# Designing a nanobody against tubulin-specific chaperone A

A tryptophan, the only one in the target sequence, sat amid a largely helical site crowded with charged side chains. The target was fungal tubulin-specific chaperone A, and the binder was a nanobody. Every structure and outcome here was computed, and none was checked at the bench.

Target sequence: MASRPLKIKTGVVERLIKEEDSYKKEYDNQLKRIEKVKQETPDDDWNIRKQKEVLDETIKMIPDVKQRLSKAIEELADLVSAHETDLAGTEELSKAQQVLTLAASRRAESDAAAT

Starting nanobody, numbered sequentially along the chain: QVQLQESGGGLVQAGGSLRLSCAASERIFSKYGMGWFRQGPGKEREFAAAISRFGGATYYADSVKGRFTISRDNDKNTVYLQMNSLKPDDTAVYYCAAGDISALLDTKNKGDVDYWGQGTQVTVSS

Modelled complex:
């Protein structure tokens, strides 16, 4: 039942893509909130400390999610390659290929922005 | 329309335990961090606990740390607050909240919280 592993691993890649995007957005928002809290309530030591803790967590999670996503993409790509012929025309293989294409496009955009 | 629904409140003796639940729509649960606030008699609503959207981090007010545990069940779209070693000072209406994790922790800007529940009463008798 090779289509079940395809569906599962496709879902893992999709979830990690969403998770990565969420952490990047949260990073930007957390920077803005730290400045807002420092400006508006400079004496609120607990709030300022918690905001920095949230940012520190996000900073740690971004490379972690990138590594987990990279591994999940490799595993899905290997599974797609192994079953390109025997599962040709299935929804599971088609979806997996779409997700791999999305992942490749996202990597290209990320690499371009880093330069 | 009820976006967040709390349950599990009630009367409990000091030293006892309660577990609060907050059911959310899939849309809310998948998009936001979740938290619990409480409002005691004659007091302002105060932060108690929060959990990040993906469950990687939890945060607690100093007054409940070590006694309360927040958790989330993504399959049931539900967040829980396990309350142990309850004290009379824990008597409050407990509110579920949804929002970005940094907004939940910014207790002086509660207007940045996206959704609030209706509240559930917890009464701790001596």

That tryptophan, the target's W46, lay against the nanobody's framework residue F47. The other contacts came from two binder loops, CDR2 and CDR3. Below, mutated positions always belong to the binder, and the residues they touch belong to the target.

## 1. Positions 56 and 59

The first design changed G to N at position 56 and Y to E at position 59, both in CDR2. The glycine had only grazed E57, and the tyrosine had rested on V54. Basically, the pair pushed predicted binding upward, and this became the running best.

N56 reached Y23 and M61, perhaps filling space that glycine had left empty. E59 kept V54 and formed a salt bridge with K50, though it sat near the like charge of E53.

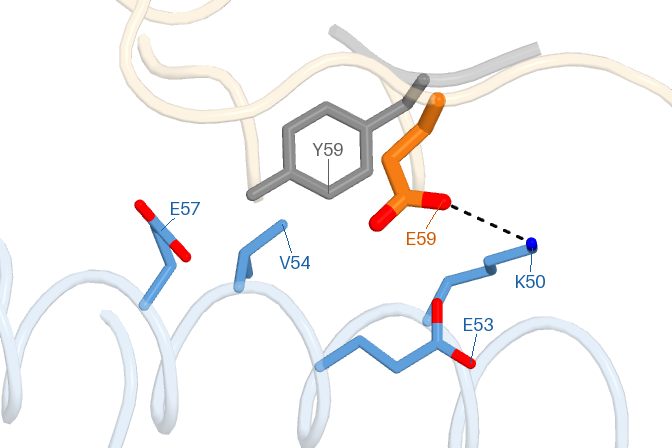
Y to E at position 59 near K50, E53, V54 and E57, with the old side chain gray, the new one orange and target residues blue. These views use one predicted model apiece and draw its polar contacts as dashes; the discussion ignores those that don't recur across predictions.

## 2. Positions 54 and 105

Next came F to Y at position 54 in CDR2 and L to K at position 105 in CDR3. The phenylalanine had nestled against E19, S22 and Y23, and the leucine against W46, K50 and V54. Binding was modelled for the pair, which hurt it badly.

No reliable pose emerged. A lysine beside K50 might have been repelled, but that was only a guess.

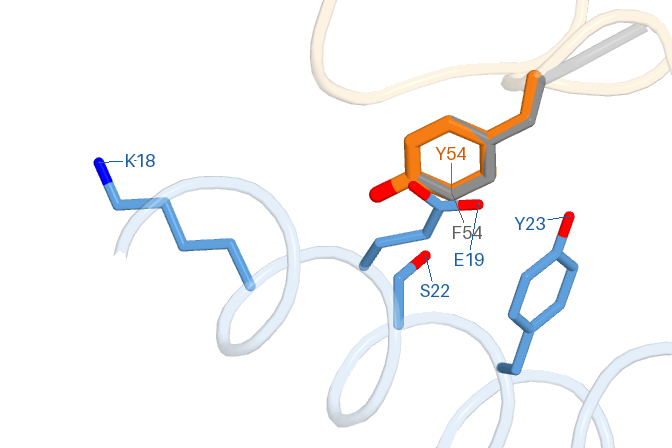
F to Y at position 54, overlaid on the earlier pose near E19, S22 and Y23.

## 3. Positions 59 and 108

This design changed E back to Y at position 59 and K to H at position 108 in CDR3. The glutamate had touched K50 and V54, and the lysine T41. The variant was expected to bind more tightly than the running best, and it took over, carrying N56 along.

H108 touched T41 and hydrogen-bonded to D44, while Y59 rested on V54. The binder's N56 added a hydrogen bond to E57, and its S102 one to R33. Histidine's fit against the target loop may have helped, as may removing an acid near E53.

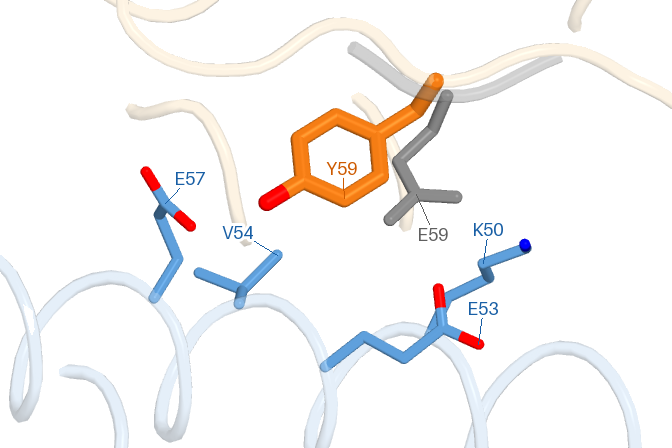
E to Y at position 59 near K50, E53, V54 and E57.

## 4. Positions 54 and 105

The mutations were F to W at position 54 and L to I at position 105. The old residues had touched the E19, S22 and Y23 patch and K50, respectively. Together, they moved predicted binding downward.

I105 reached K50, Q51 and V54. W54 hydrogen-bonded to Y23 but lost S22, and the binder's N56 lost its own bond to Y23. The larger ring may have crowded its neighbor.

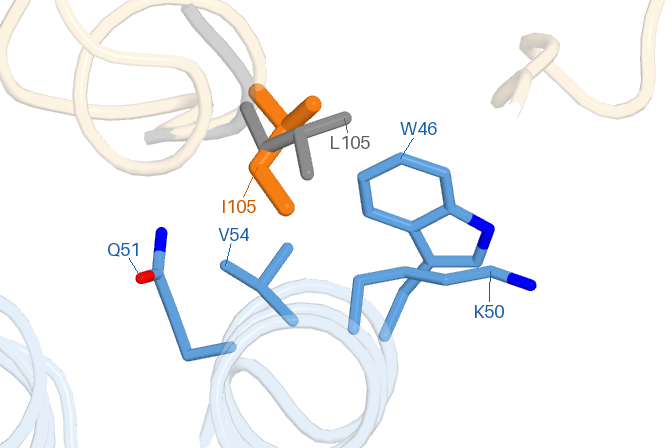
L to I at position 105 near W46, K50, Q51 and V54.

## 5. Positions 54 and 108

Here F to W at position 54 joined H to N at position 108, where histidine had held T41 and D44. The model judged that the combination hurt binding.

W54 again lost S22, and N108 kept only T41. Either loss could have mattered.

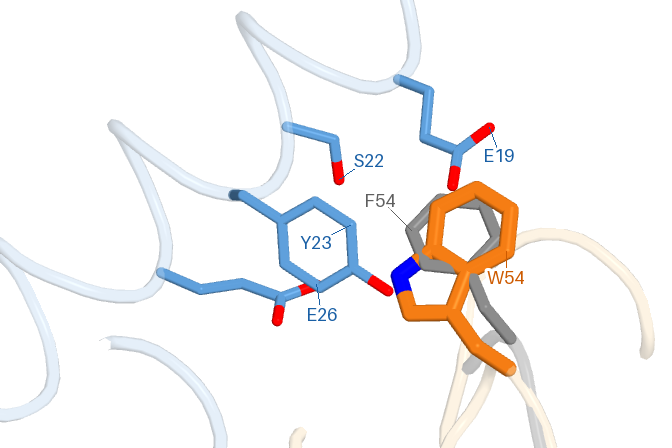
F to W at position 54 near E19, S22, Y23 and E26.

## 6. Positions 103 and 105

CDR3 received A to P at position 103 and L to F at position 105. The alanine had brushed R33, and the leucine had leaned on K50. This variant was predicted to bind far less tightly than the running best.

The model could not place it with confidence. Proline's rigidity or phenylalanine's bulk may have distorted the loop.

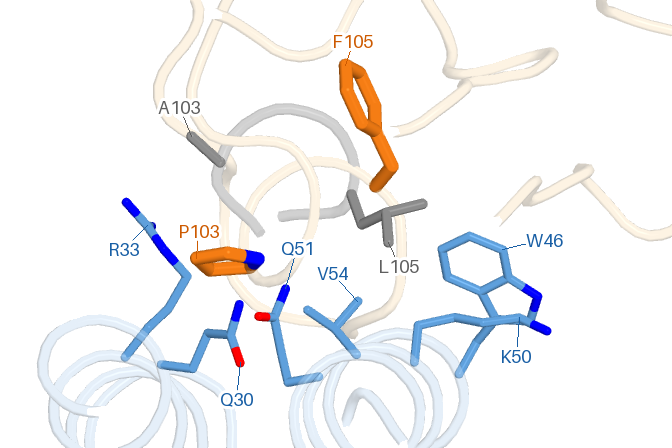
A to P at position 103 and L to F at position 105, overlaid on the earlier pose near R33, W46, K50 and V54.

## 7. Positions 54 and 57

F to W at position 54 was paired with A to M at position 57, where alanine had sat against E57. Basically, these mutations nudged no new partner into reach and pushed computed binding downward.

M57 still touched only E57, W54 missed S22, and the binder's N56 lost M61. The extra bulk may have unsettled CDR2.

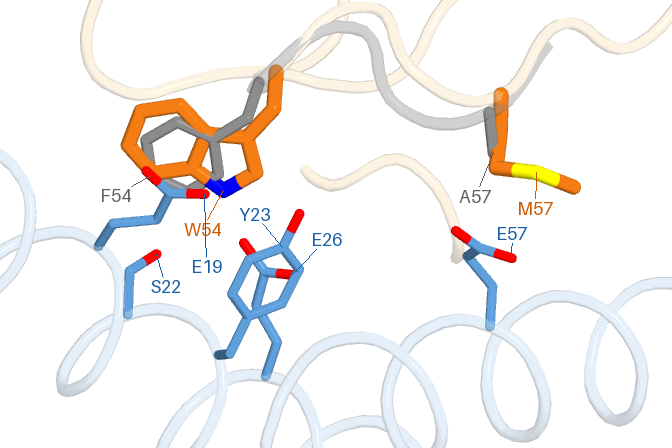
F to W at position 54 and A to M at position 57 near E19, S22, Y23 and E57.

## 8. Positions 57 and 108

This design combined A to M at position 57, beside E57, with H to N at position 108, beside T41 and D44. In the prediction, the pair hurt binding severely.

M57 stayed on E57, and N108 hydrogen-bonded to both T41 and D44. The binder's D106 lost some contact with R33, but the contacts did not explain so large a drop.

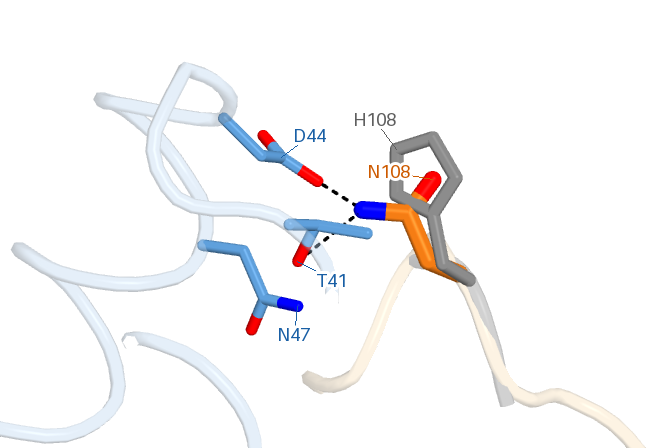
H to N at position 108 near T41, D44 and N47.

## 9. Positions 54 and 106

The mutations were F to L at position 54, on the patch around Y23, and D to E at position 106 in CDR3. The aspartate had formed a salt bridge with R33 and a hydrogen bond with N47. The variant was expected to bind much more weakly than the running best.

L54 kept only Y23. E106 held R33 but lost N47, suggesting that side-chain length mattered as well as charge.

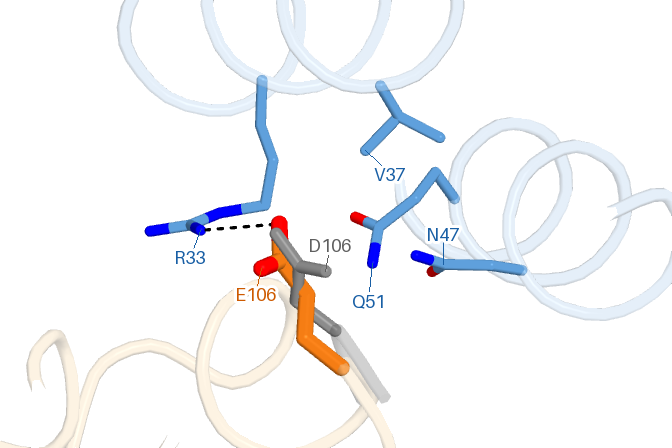
D to E at position 106 near R33, V37, N47 and Q51.

## 10. Positions 52 and 54

S to N at position 52, a CDR2 site with no lasting target contact, accompanied F to W at position 54. The pair sent predicted binding downward.

N52 found no partner, and W54 retained only Y23. The binder's N56 lost its links to Y23, E57 and M61, hinting at a shifted loop.

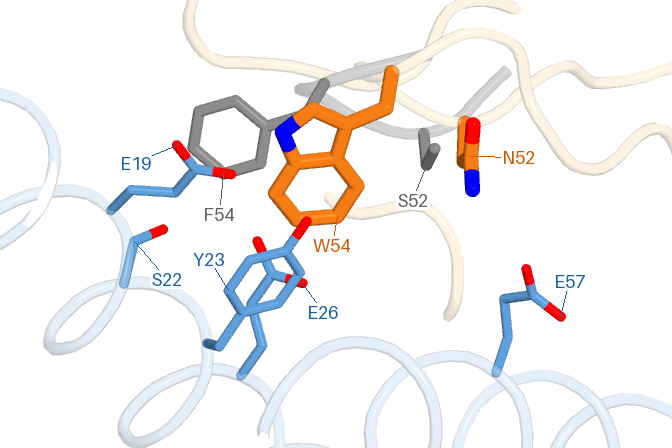
S to N at position 52 and F to W at position 54 near E19, S22, Y23 and E57.

## 11. Positions 54 and 110

F to W at position 54 came with K to L at position 110, a CDR3 site without a steady target partner. Binding was computed for the pair, which weakened it.

L110 also stayed clear of the target. W54 lost S22 and hydrogen-bonded to Y23, while the binder's N56 gave up that bond. Tryptophan was the likelier cause, although it was never tested alone.

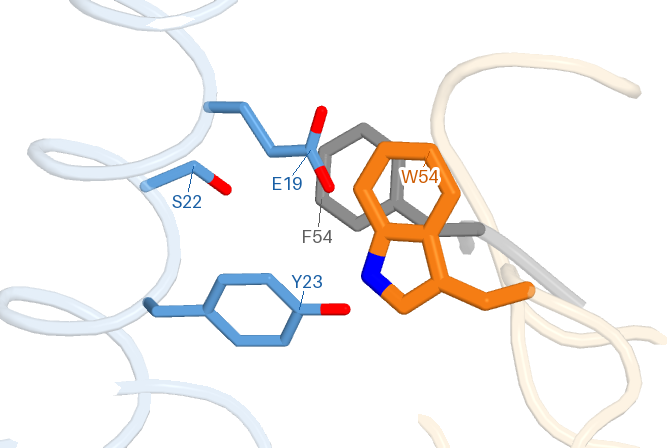
F to W at position 54 near E19, S22 and Y23.

## 12. Positions 106 and 108

This design changed D to T at position 106 and H to R at position 108. The aspartate had linked R33 and N47, and the histidine T41 and D44. The variant was predicted to bind far less tightly than the running best.

R108 formed a salt bridge with D44, but T106 merely skimmed R33, N47 and Q51. The new charge pair apparently could not make up for the lost contacts.

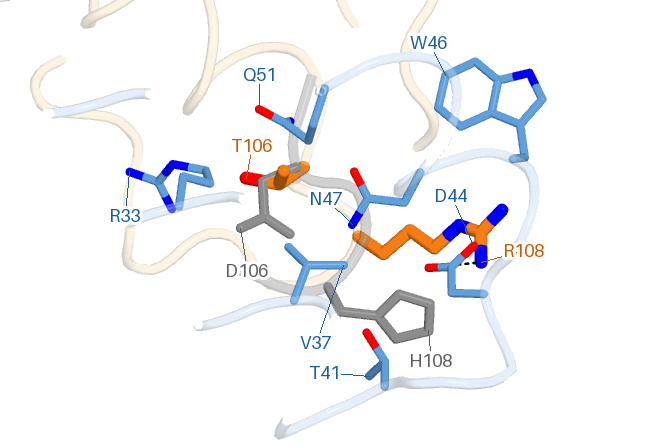
D to T at position 106 and H to R at position 108 near R33, T41, D44 and N47.

## 13. Positions 56 and 103

Next were N to V at position 56 and A to S at position 103. The asparagine had hydrogen-bonded to Y23 and E57 and touched M61, while the alanine had grazed R33. Basically, the pair drove modelled binding steeply downward.

S103 still only grazed R33. V56, whose side chain cannot hydrogen-bond, scarcely reached E57, and the binder's F54 slipped off E19 and S22. The asparagine had probably helped seat CDR2.

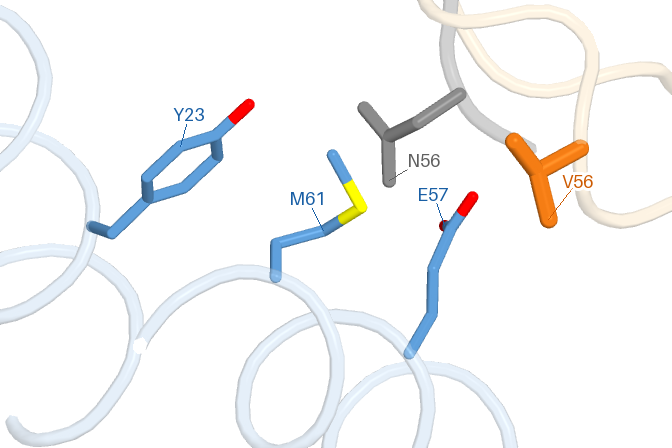
N to V at position 56 near Y23, E57 and M61.

## 14. Positions 105 and 112

CDR3 took L to D at position 105, beside K50, and D to N at position 112, where aspartate had formed salt bridges with R33 and K36. The calculation indicated that the pair greatly hurt binding.

No dependable pose was found. Losing either a greasy contact or the charge facing two basic residues could have been responsible.

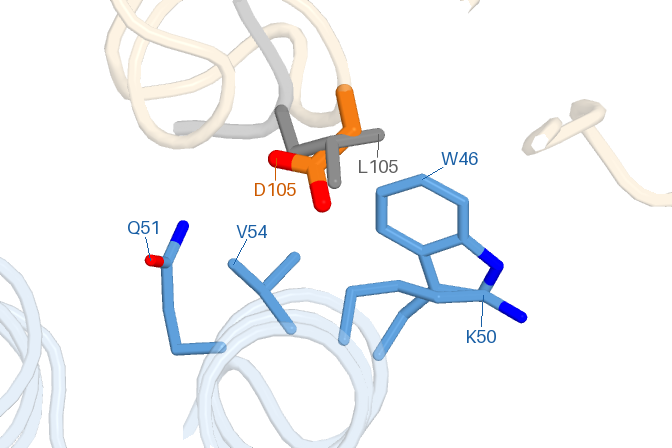
L to D at position 105, overlaid on the earlier pose near W46, K50, Q51 and V54.

## 15. Positions 106 and 108

D to T at position 106, the partner of R33 and N47, was combined with H to L at position 108, the partner of T41 and D44. The variant was expected to bind much less tightly than the running best.

T106 made only faint contacts, L108 kept just T41, and the binder's L105 left K50. Losing polar anchors probably loosened CDR3.

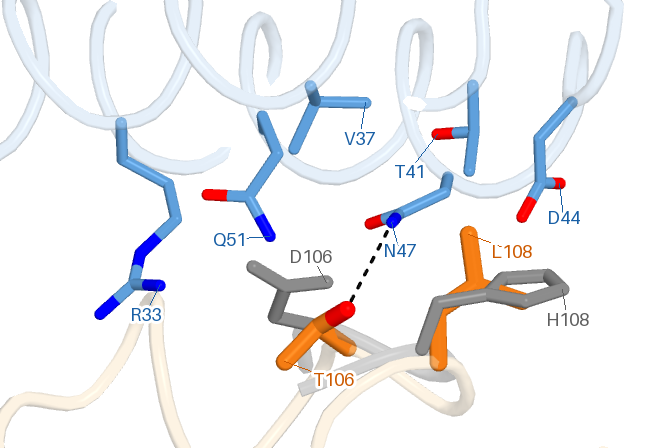
D to T at position 106 and H to L at position 108 near R33, T41, D44 and N47.

## 16. Positions 54 and 103

The mutations were F to H at position 54, on the patch around Y23, and A to W at position 103, at the fringe of R33. They pushed predicted binding sharply downward.

W103 leaned on R33, and H54 hydrogen-bonded to Y23 but lost E19 and S22. The binder's N56 lost both hydrogen bonds, and its L105 left K50. Both loops may have been displaced.

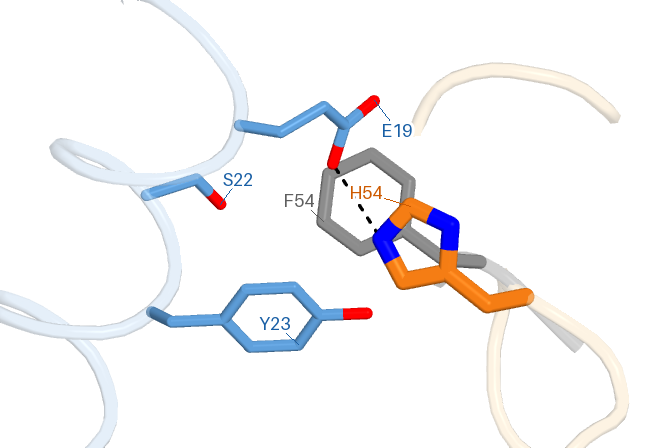
F to H at position 54 near E19, S22 and Y23.

## What the target wants

Design 3 was the overall best, with a moderately confident predicted interface. It differed from the start by G to N at position 56 and K to H at position 108.

Final sequence: QVQLQESGGGLVQAGGSLRLSCAASERIFSKYGMGWFRQGPGKEREFAAAISRFGNATYYADSVKGRFTISRDNDKNTVYLQMNSLKPDDTAVYYCAAGDISALLDTHNKGDVDYWGQGTQVTVSS

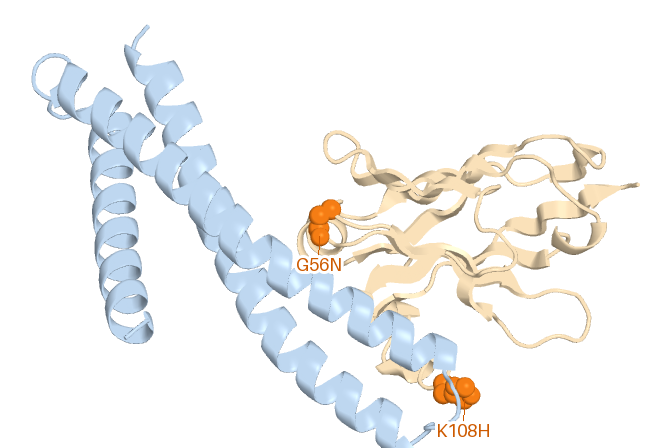
The final complex, with the target pale blue, the binder pale orange and side chains that differ from the start as orange spheres.

Because mutations came in pairs, preferences at single positions remained inferences. In CDR2, the predictions favored phenylalanine at 54 against E19, S22 and Y23, and asparagine at 56 to hydrogen-bond with Y23 and E57. Alanine at 57 and tyrosine at 59 completed that face, while framework F47 covered the target's W46.

In CDR3, they favored aspartates at 106 and 112 facing R33, with the first also reaching N47 and the second K36. Leucine suited 105 beside K50, and histidine suited 108 beside T41 and D44.

The predictions argued against replacing the phenylalanine at 54, changing alanine at 57 or 103 to anything bulky, placing a charge at 105, or altering either aspartate. New contacts counted for little when the existing ones were lost.